# Shaping a minibinder for YtxJ

Our target was the bacillithiol system redox-active protein YtxJ, from Bacteroidota: MNTTPLEKQDQLEEIKSAQGYSVIFKHNTTCPISKNRRANFEKNVELLPQGTAIYFLDLLSYREISDAIATSFDVKHESPQLLLIKDGACTFHQSLYDISAEDTAGAIRSN

Our starting point was this 90-residue minibinder: ENFSLEVDESNLSEDIKDDIKALKSIVKNFAKGKVEKEYFFRILISFAKYLQKNIRKGIIKKPQIVKILVNGRRLEIRVSKDSAKLIDLN

Structure prediction before any mutation:
């Protein structure tokens, strides 16, 4: 399962137009919770169905993209935060200690 | 300022111990004025729910109490299969 840094608005447009599921994981590289949640998510990323696109957004470097995500998908920003995107809409999201690859995989399978 | 976080870590997995260590770091930073109050309390509530999820999965075998002392405040996270609460004892 390959992961991609989300660093450009063009990538956000690709996510919005994708037919399959995309995961956006927003994290702060200086926050221990964010680091642990990212590490735990990465350890379990193979629970996600093949073909799921996975993007990591560094909140310290790319605030403007984070703001665009909040407005585009109508989800209040939190840090860390996971959003599951399908057909231009956020269908599932989790924040802080709630973030789980297992729960995300379940959300994909229940739709 | 002095802070503490106390929880019985006997029989907790290494992953959960790591998450407790991250929470200890957040409590320390809150004591130093480096963490916004609303965000700090959202983190604590989230951690309570996280512990409950792990109890329901059988990963944590028994109810948990996390005792936090920070800036003169006494807080407890009390978690069982059916309840997850943050209690301010002041």
């Amino acid at each position: 399962m390959n992961t991609t840094p989300l660093e450009k608005q063009d990538q956000l447009e690709e996510i919005k137009s994708a037919q399959g599921y995309s995961v956006i994981f927003k994290h702060n590289t200086t926050c221990p919770i964010s680091k642990n949640r990212r590490a735990n998510f990465e350890k379990n990323v193979e629970l996600l169905p093949q073909g799921t696109a996975i993007y990591f957004l560094d909140l310290l470097s790319y605030r403007e993209i984070s703001d665009a995500i909040a407005t585009s998908f109508d989800v209040k920003h939190e840090s860390p935060q996971l959003l599951l995107i399908k057909d231009g809409a956020c269908t599932f999201h989790q924040s802080l200690y709630d973030i789980s690859a297992e729960d995300t995989a379940g959300a994909i399978r229940s739709n | 300022e002095n802070f503490s976080l106390e929880v019985d870590e006997s029989n907790l997995s290494e992953d959960i111990k790591d998450d407790i260590k991250a929470l200890k770091s957040i409590v320390k930073n809150f004591a130093k004025g480096k963490v916004e109050k609303e965000y700090f309390f959202r983190i604590l509530i989230s951690f309570a729910k996280y512990l409950q999820k792990n109890i329901r999965k059988g990963i944590i075998k028994k109810p948990q109490i996390v005792k936090i002392l920070v800036n003169g405040r006494r807080l407890e996270i009390r978690v069982s299969k059916d309840s997850a609460k943050l209690i301010d004892l002041n």

Picture the site on the target. Pro32, Ile33, Leu96 and Tyr97 offered greasy surface, with Asn36, Arg37 and Lys43 facing the binder's first helix, and the acidic Glu78, Asp98, Glu102 and Asp103 facing its second. Every structure and outcome here was predicted by a model, and none was tested at the bench. A script chose the swaps, always building on the best design so far, the current lead.

## 1. Binder positions 15, 22 and 53

We began with aspartate 15 to glutamate, alanine 22 to glutamate and lysine 53 to phenylalanine. The predicted binding call was a large loss. Glu15 traded a salt bridge with target Lys43 for a hydrogen bond to target Asn40, and Phe53 abandoned target Asp98 and Asp103. Glu22 found new contacts, but nearby binder backbone hydrogen bonds disappeared, suggesting crowding.

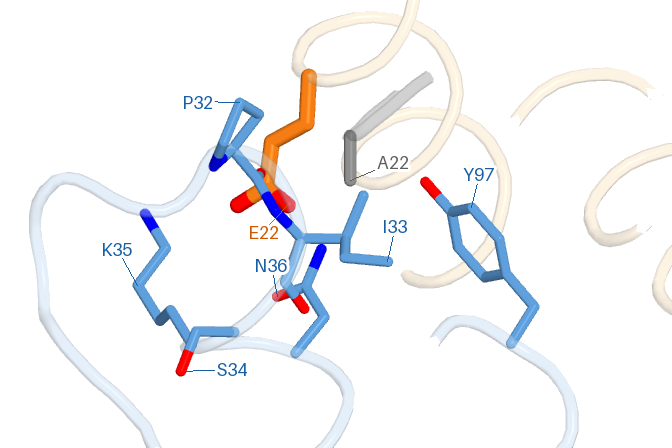
Alanine 22 to glutamate near target Pro32, Ile33, Asn36 and Tyr97, with the old side chain gray, the new one orange and target residues blue. Throughout, dashed lines are the polar contacts of just the one model drawn; the discussion ignores those that don't recur across predictions.

## 2. Binder positions 19 and 63

Next came aspartate 19 to isoleucine and proline 63 to aspartate. Predicted affinity stood far below the current lead's. Ile19 still touched target Arg37 and Tyr97, but lost the salt bridge to the first and the backbone hydrogen bond to the second. Loop position 63 made no lasting target contact either way, so I suspect position 19, though an effect on folding remained possible.

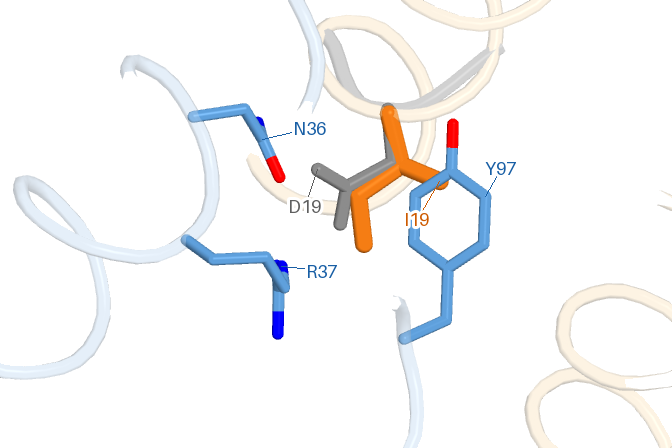
Aspartate 19 to isoleucine beside target Asn36, Arg37 and Tyr97.

## 3. Binder positions 22 and 46

Alanine 22 to glutamate with serine 46 to alanine produced much looser modelled binding. Glu22 gained a hydrogen bond to target Tyr97, but the backbones of binder Asp19 and Leu23 lost theirs. Ala46, lacking a hydroxyl, also let go of that tyrosine's backbone. The new bond apparently could not replace the old network.

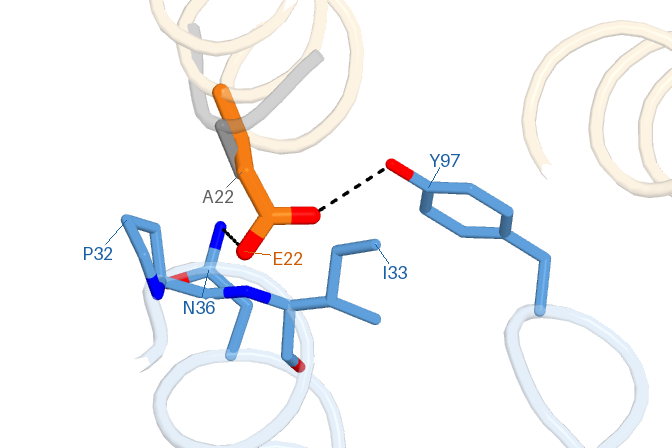
Alanine 22 to glutamate among target Pro32, Ile33, Asn36 and Tyr97.

## 4. Binder positions 43, 47 and 49

For isoleucine 43 to valine, phenylalanine 47 to methionine and lysine 49 to arginine, the computed call was a gain. Val43 kept its place against target Ile33, Leu96 and Tyr97, and Met47 stayed against Tyr97. Where lysine had only grazed target Asp98, Arg49 formed a salt bridge. That was a plausible source of the gain, though the swaps came together and all three were carried forward.

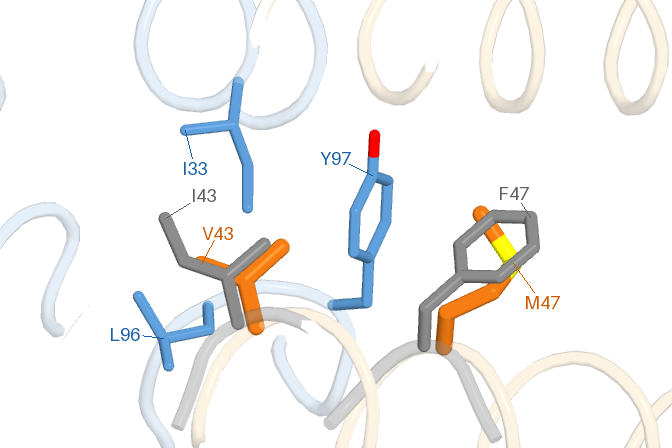
Isoleucine 43 to valine and phenylalanine 47 to methionine, with target Ile33, Leu96 and Tyr97.

## 5. Binder positions 25, 39 and 49

After serine 25 to asparagine, tyrosine 39 to phenylalanine and arginine 49 to glutamine, expected affinity fell below the current lead's. Asn25 lay against target Pro32, as serine had. Phe39 kept target Leu96 but had no hydroxyl for the backbone of target Ser79, and neutral Gln49 gave up the bridge to target Asp98. Either polar loss could have mattered.

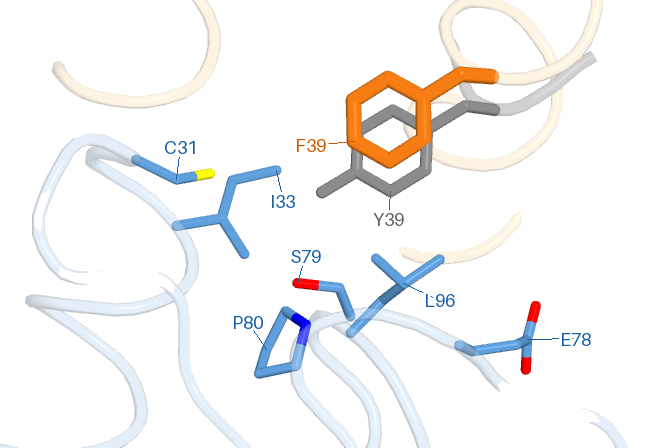
Tyrosine 39 to phenylalanine near target Glu78, Ser79 and Leu96.

## 6. Binder positions 39 and 49

Tyrosine 39 to threonine, with arginine 49 to glutamine, gave looser predicted binding than the current lead. Threonine had a hydroxyl, but was presumably too short: contact with target Ser79 and Leu96 vanished. The bridge to target Asp98 went again too, so the causes stayed entangled.

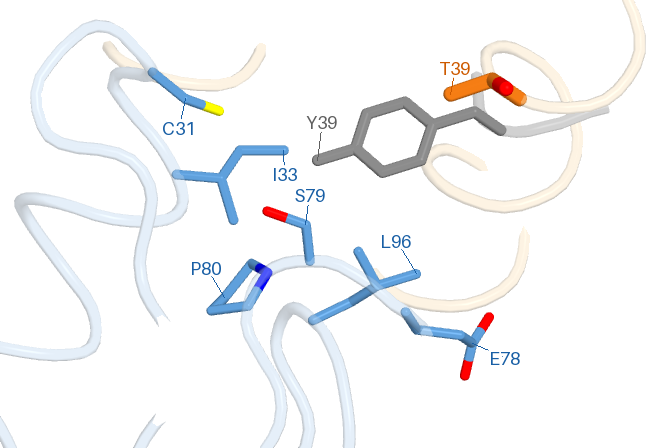
Tyrosine 39 to threonine near target Glu78, Ser79 and Leu96.

## 7. Binder positions 42 and 46

For arginine 42 to valine and serine 46 to phenylalanine, the modelled call was essentially no change. But the binder sat differently. Val42 lost the salt bridge to target Glu78, and Phe46 left target Tyr97 for Pro32. This told us little about whether the original arrangement could spare those contacts, and the current lead stayed.

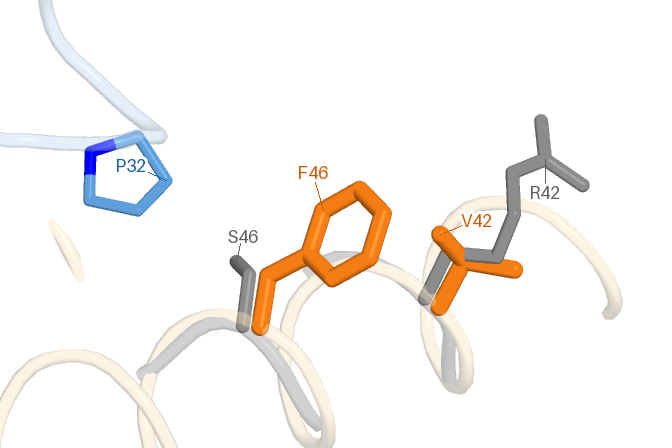
Serine 46 to phenylalanine and arginine 42 to valine with target Pro32, the old binder laid onto the new pose.

## 8. Binder positions 39, 42 and 49

With tyrosine 39 to methionine, arginine 42 to tyrosine and arginine 49 to lysine, computed affinity stood far below the current lead's. Met39 drifted clear of target Ser79 and Leu96. Tyr42 reached Leu96, but held target Glu78 with a hydrogen bond in place of a salt bridge. And Lys49 only brushed target Asp98, suggesting that positive charge needed arginine's reach here.

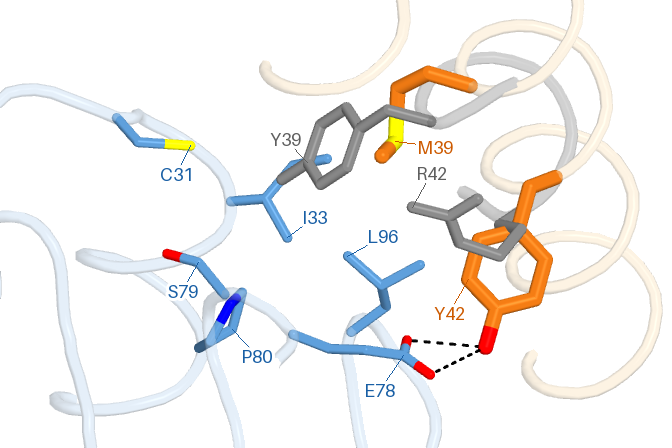
Arginine 42 to tyrosine and tyrosine 39 to methionine, with target Glu78, Ser79 and Leu96.

## 9. Binder positions 39, 50 and 53

Tyrosine 39 to leucine, tyrosine 50 to phenylalanine and lysine 53 to glutamine produced weaker predicted binding. Leu39 lost the bond to target Ser79 and scarcely reached Leu96, while Gln53 released target Asp98 and Asp103. Phe50 kept target Tyr97 and added Arg37, but that extra packing apparently did not offset the losses.

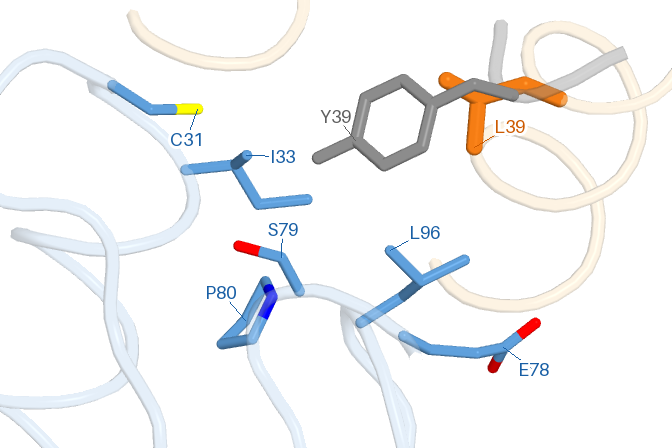
Tyrosine 39 to leucine near target Glu78, Ser79 and Leu96.

## 10. Binder positions 15, 22 and 53

This candidate combined aspartate 15 to tyrosine, alanine 22 to methionine and lysine 53 to arginine. The predicted call was a heavy loss. Tyr15 forfeited the bridge to target Lys43, and Met22 kept target Pro32 but lost Asn36. Now, Arg53 looked attractive, bridging both target Asp98 and Asp103. Yet binder Arg49 lost its own bridge to Asp98, so the arginines may have competed.

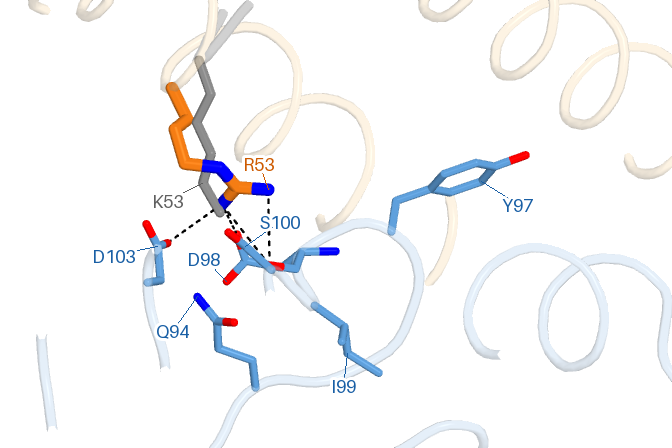
Lysine 53 to arginine near target Tyr97, Asp98 and Asp103.

## 11. Binder positions 23 and 42

After leucine 23 to arginine and arginine 42 to histidine, expected affinity lay far below the current lead's. The model could not place the binder reliably, so there were no new contacts to read. Leu23 had rested against target Tyr97 and Arg42 had bridged target Glu78. Burying a charge and shortening that reach might both have been costly.

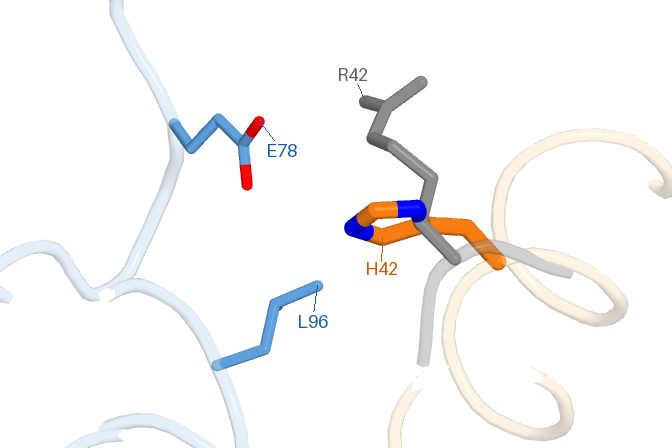
Arginine 42 to histidine, with target Glu78 and Leu96.

## 12. Binder positions 29 and 39

Asparagine 29 to methionine with tyrosine 39 to lysine produced tighter modelled binding. Met29 reached target Pro32, where asparagine had made no lasting contact. Lys39 gave up target Leu96, but kept the hydrogen bond to the Ser79 backbone and added a salt bridge with Glu78. So this position seemed to suit a long hydrogen-bond donor, with or without a ring. Both swaps joined the current lead.

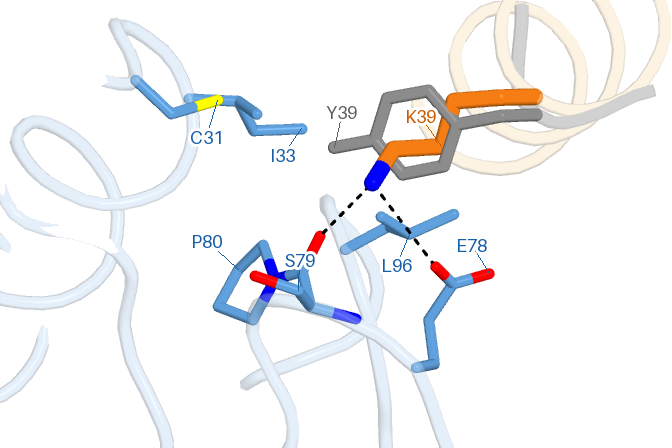
Tyrosine 39 to lysine near target Glu78, Ser79 and Leu96.

## 13. Binder positions 47 and 53

For methionine 47 to arginine and lysine 53 to proline, the computed call was a large loss. No dependable placement emerged, so I can only offer chemistry. Arginine put a charge where methionine had lain against target Tyr97. Proline removed the partner of target Asp103 and may have disrupted the binder's second helix.

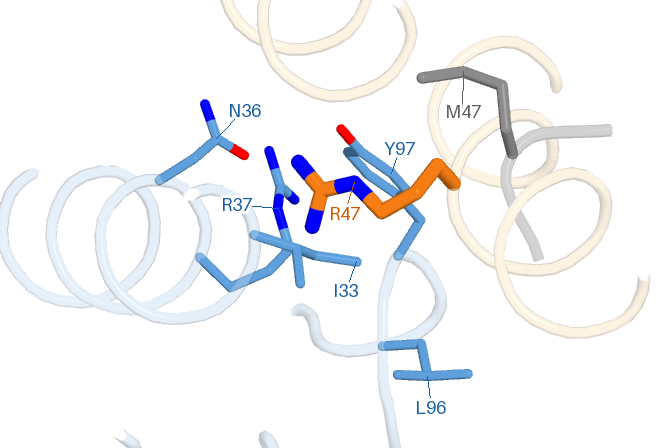
Methionine 47 to arginine near target Ile33, Arg37 and Tyr97, the variant laid onto the earlier design's pose.

## 14. Binder positions 26 and 50

With isoleucine 26 to phenylalanine and tyrosine 50 to histidine, predicted affinity rose above the current lead's. Phe26 stayed against target Ile33, though it left Pro32. His50 kept a ring against target Tyr97 and added a hydrogen bond to its backbone, something neither tyrosine nor phenylalanine had done. That bond may have helped, but the credit belonged to the pair, and both were kept.

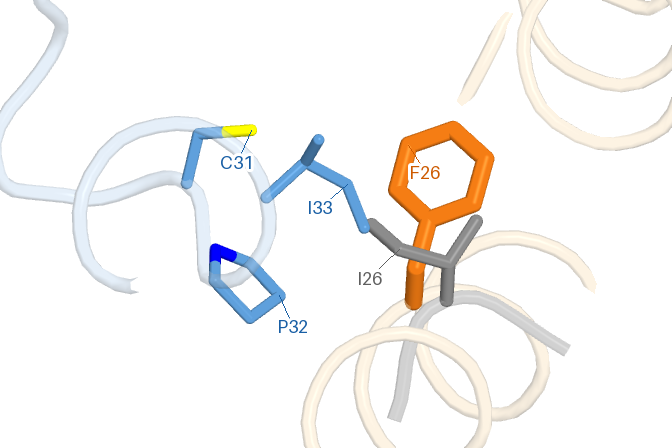
Isoleucine 26 to phenylalanine beside target Cys31, Pro32 and Ile33.

## 15. Binder positions 19 and 25

Aspartate 19 to valine with serine 25 to arginine produced far looser computed binding. Asp19 had tied together target Asn36, Arg37 and Tyr97. Here the binder shifted, with Val19 landing on target Cys31 and Arg25 on Leu96, away from Pro32. As with isoleucine earlier, a greasy side chain at 19 seemed a poor substitute for the carboxylate.

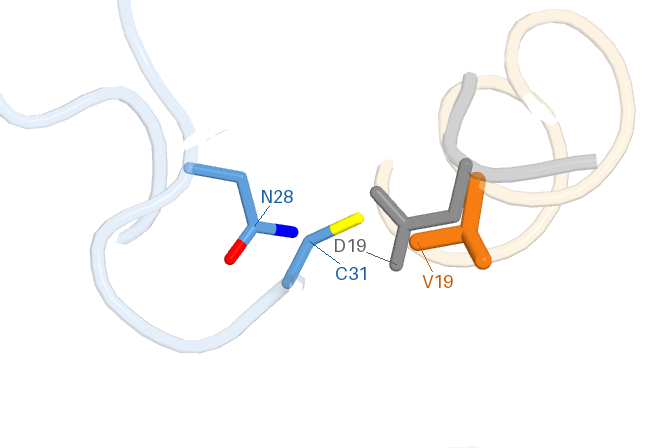
Aspartate 19 to valine with target Asn28 and Cys31, the old binder laid onto the new pose.

## 16. Binder positions 23, 39 and 57

For leucine 23 to proline, lysine 39 to arginine and lysine 57 to arginine, the predicted call was a loss. Arg39 preserved lysine's contacts, and Arg57 bridged target Asp103 as well as Glu102. Pro23 still touched target Tyr97, but its backbone hydrogen bond to that residue went, as did binder His50's bond to the Tyr97 backbone. Proline, which can distort a helix, was the likeliest cause.

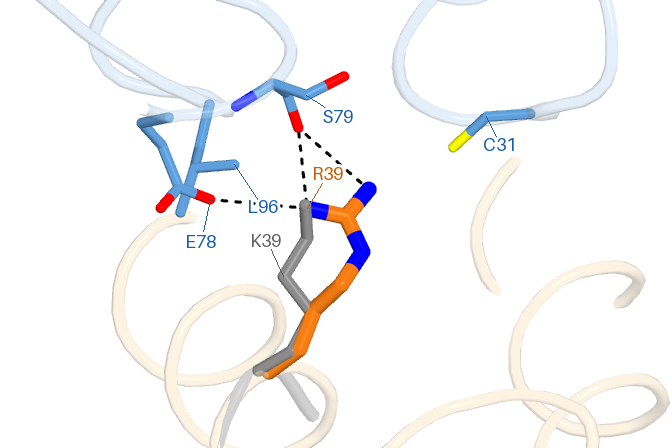
Lysine 39 to arginine near target Glu78, Ser79 and Leu96.

## What this target wants

The best design was candidate 14, which also carried the swaps from candidates 4 and 12. Its interface was modelled with confidence, and it was predicted to bind far better than the start.

Here is its sequence: ENFSLEVDESNLSEDIKDDIKALKSFVKMFAKGKVEKEKFFRVLISMARHLQKNIRKGIIKKPQIVKILVNGRRLEIRVSKDSAKLIDLN

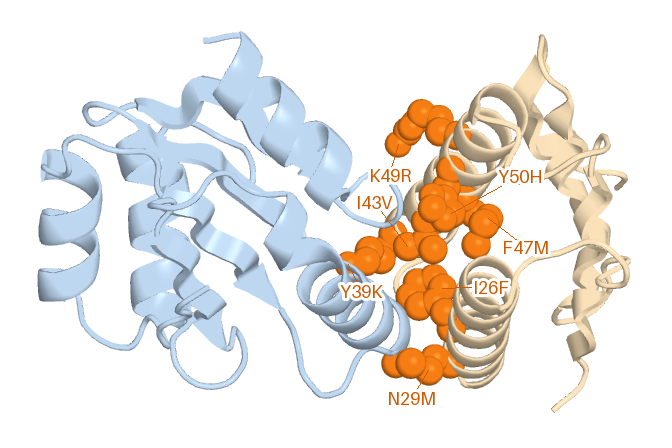
The whole final complex, with the target pale blue, the binder pale orange and side chains that differ from the start as orange spheres.

So what did the predictions favor, remembering that no swap was tried alone? At the center, they favored enclosing target Tyr97 with the binder's greasy Leu23, Val43 and Met47, while Ser46 and His50 hydrogen-bonded to its backbone. Beside that, binder Phe26 and Met29 covered target Ile33 and Pro32, and position 22 stayed small.

Around this core, they favored matched charges. The binder's Asp15 and Asp19 met target Lys43 and Arg37. Along its second helix, Lys39 and Arg42 met target Glu78, Arg49 met Asp98, Lys53 met Asp103 and Lys57 met Glu102.

They disfavored candidates that enlarged binder position 22, dropped the aspartate at 15 or 19, lost the long hydrogen-bond donor at 39, put arginine into the greasy core or placed proline in either helix. And an added salt bridge offered no assurance when the contacts around it gave way.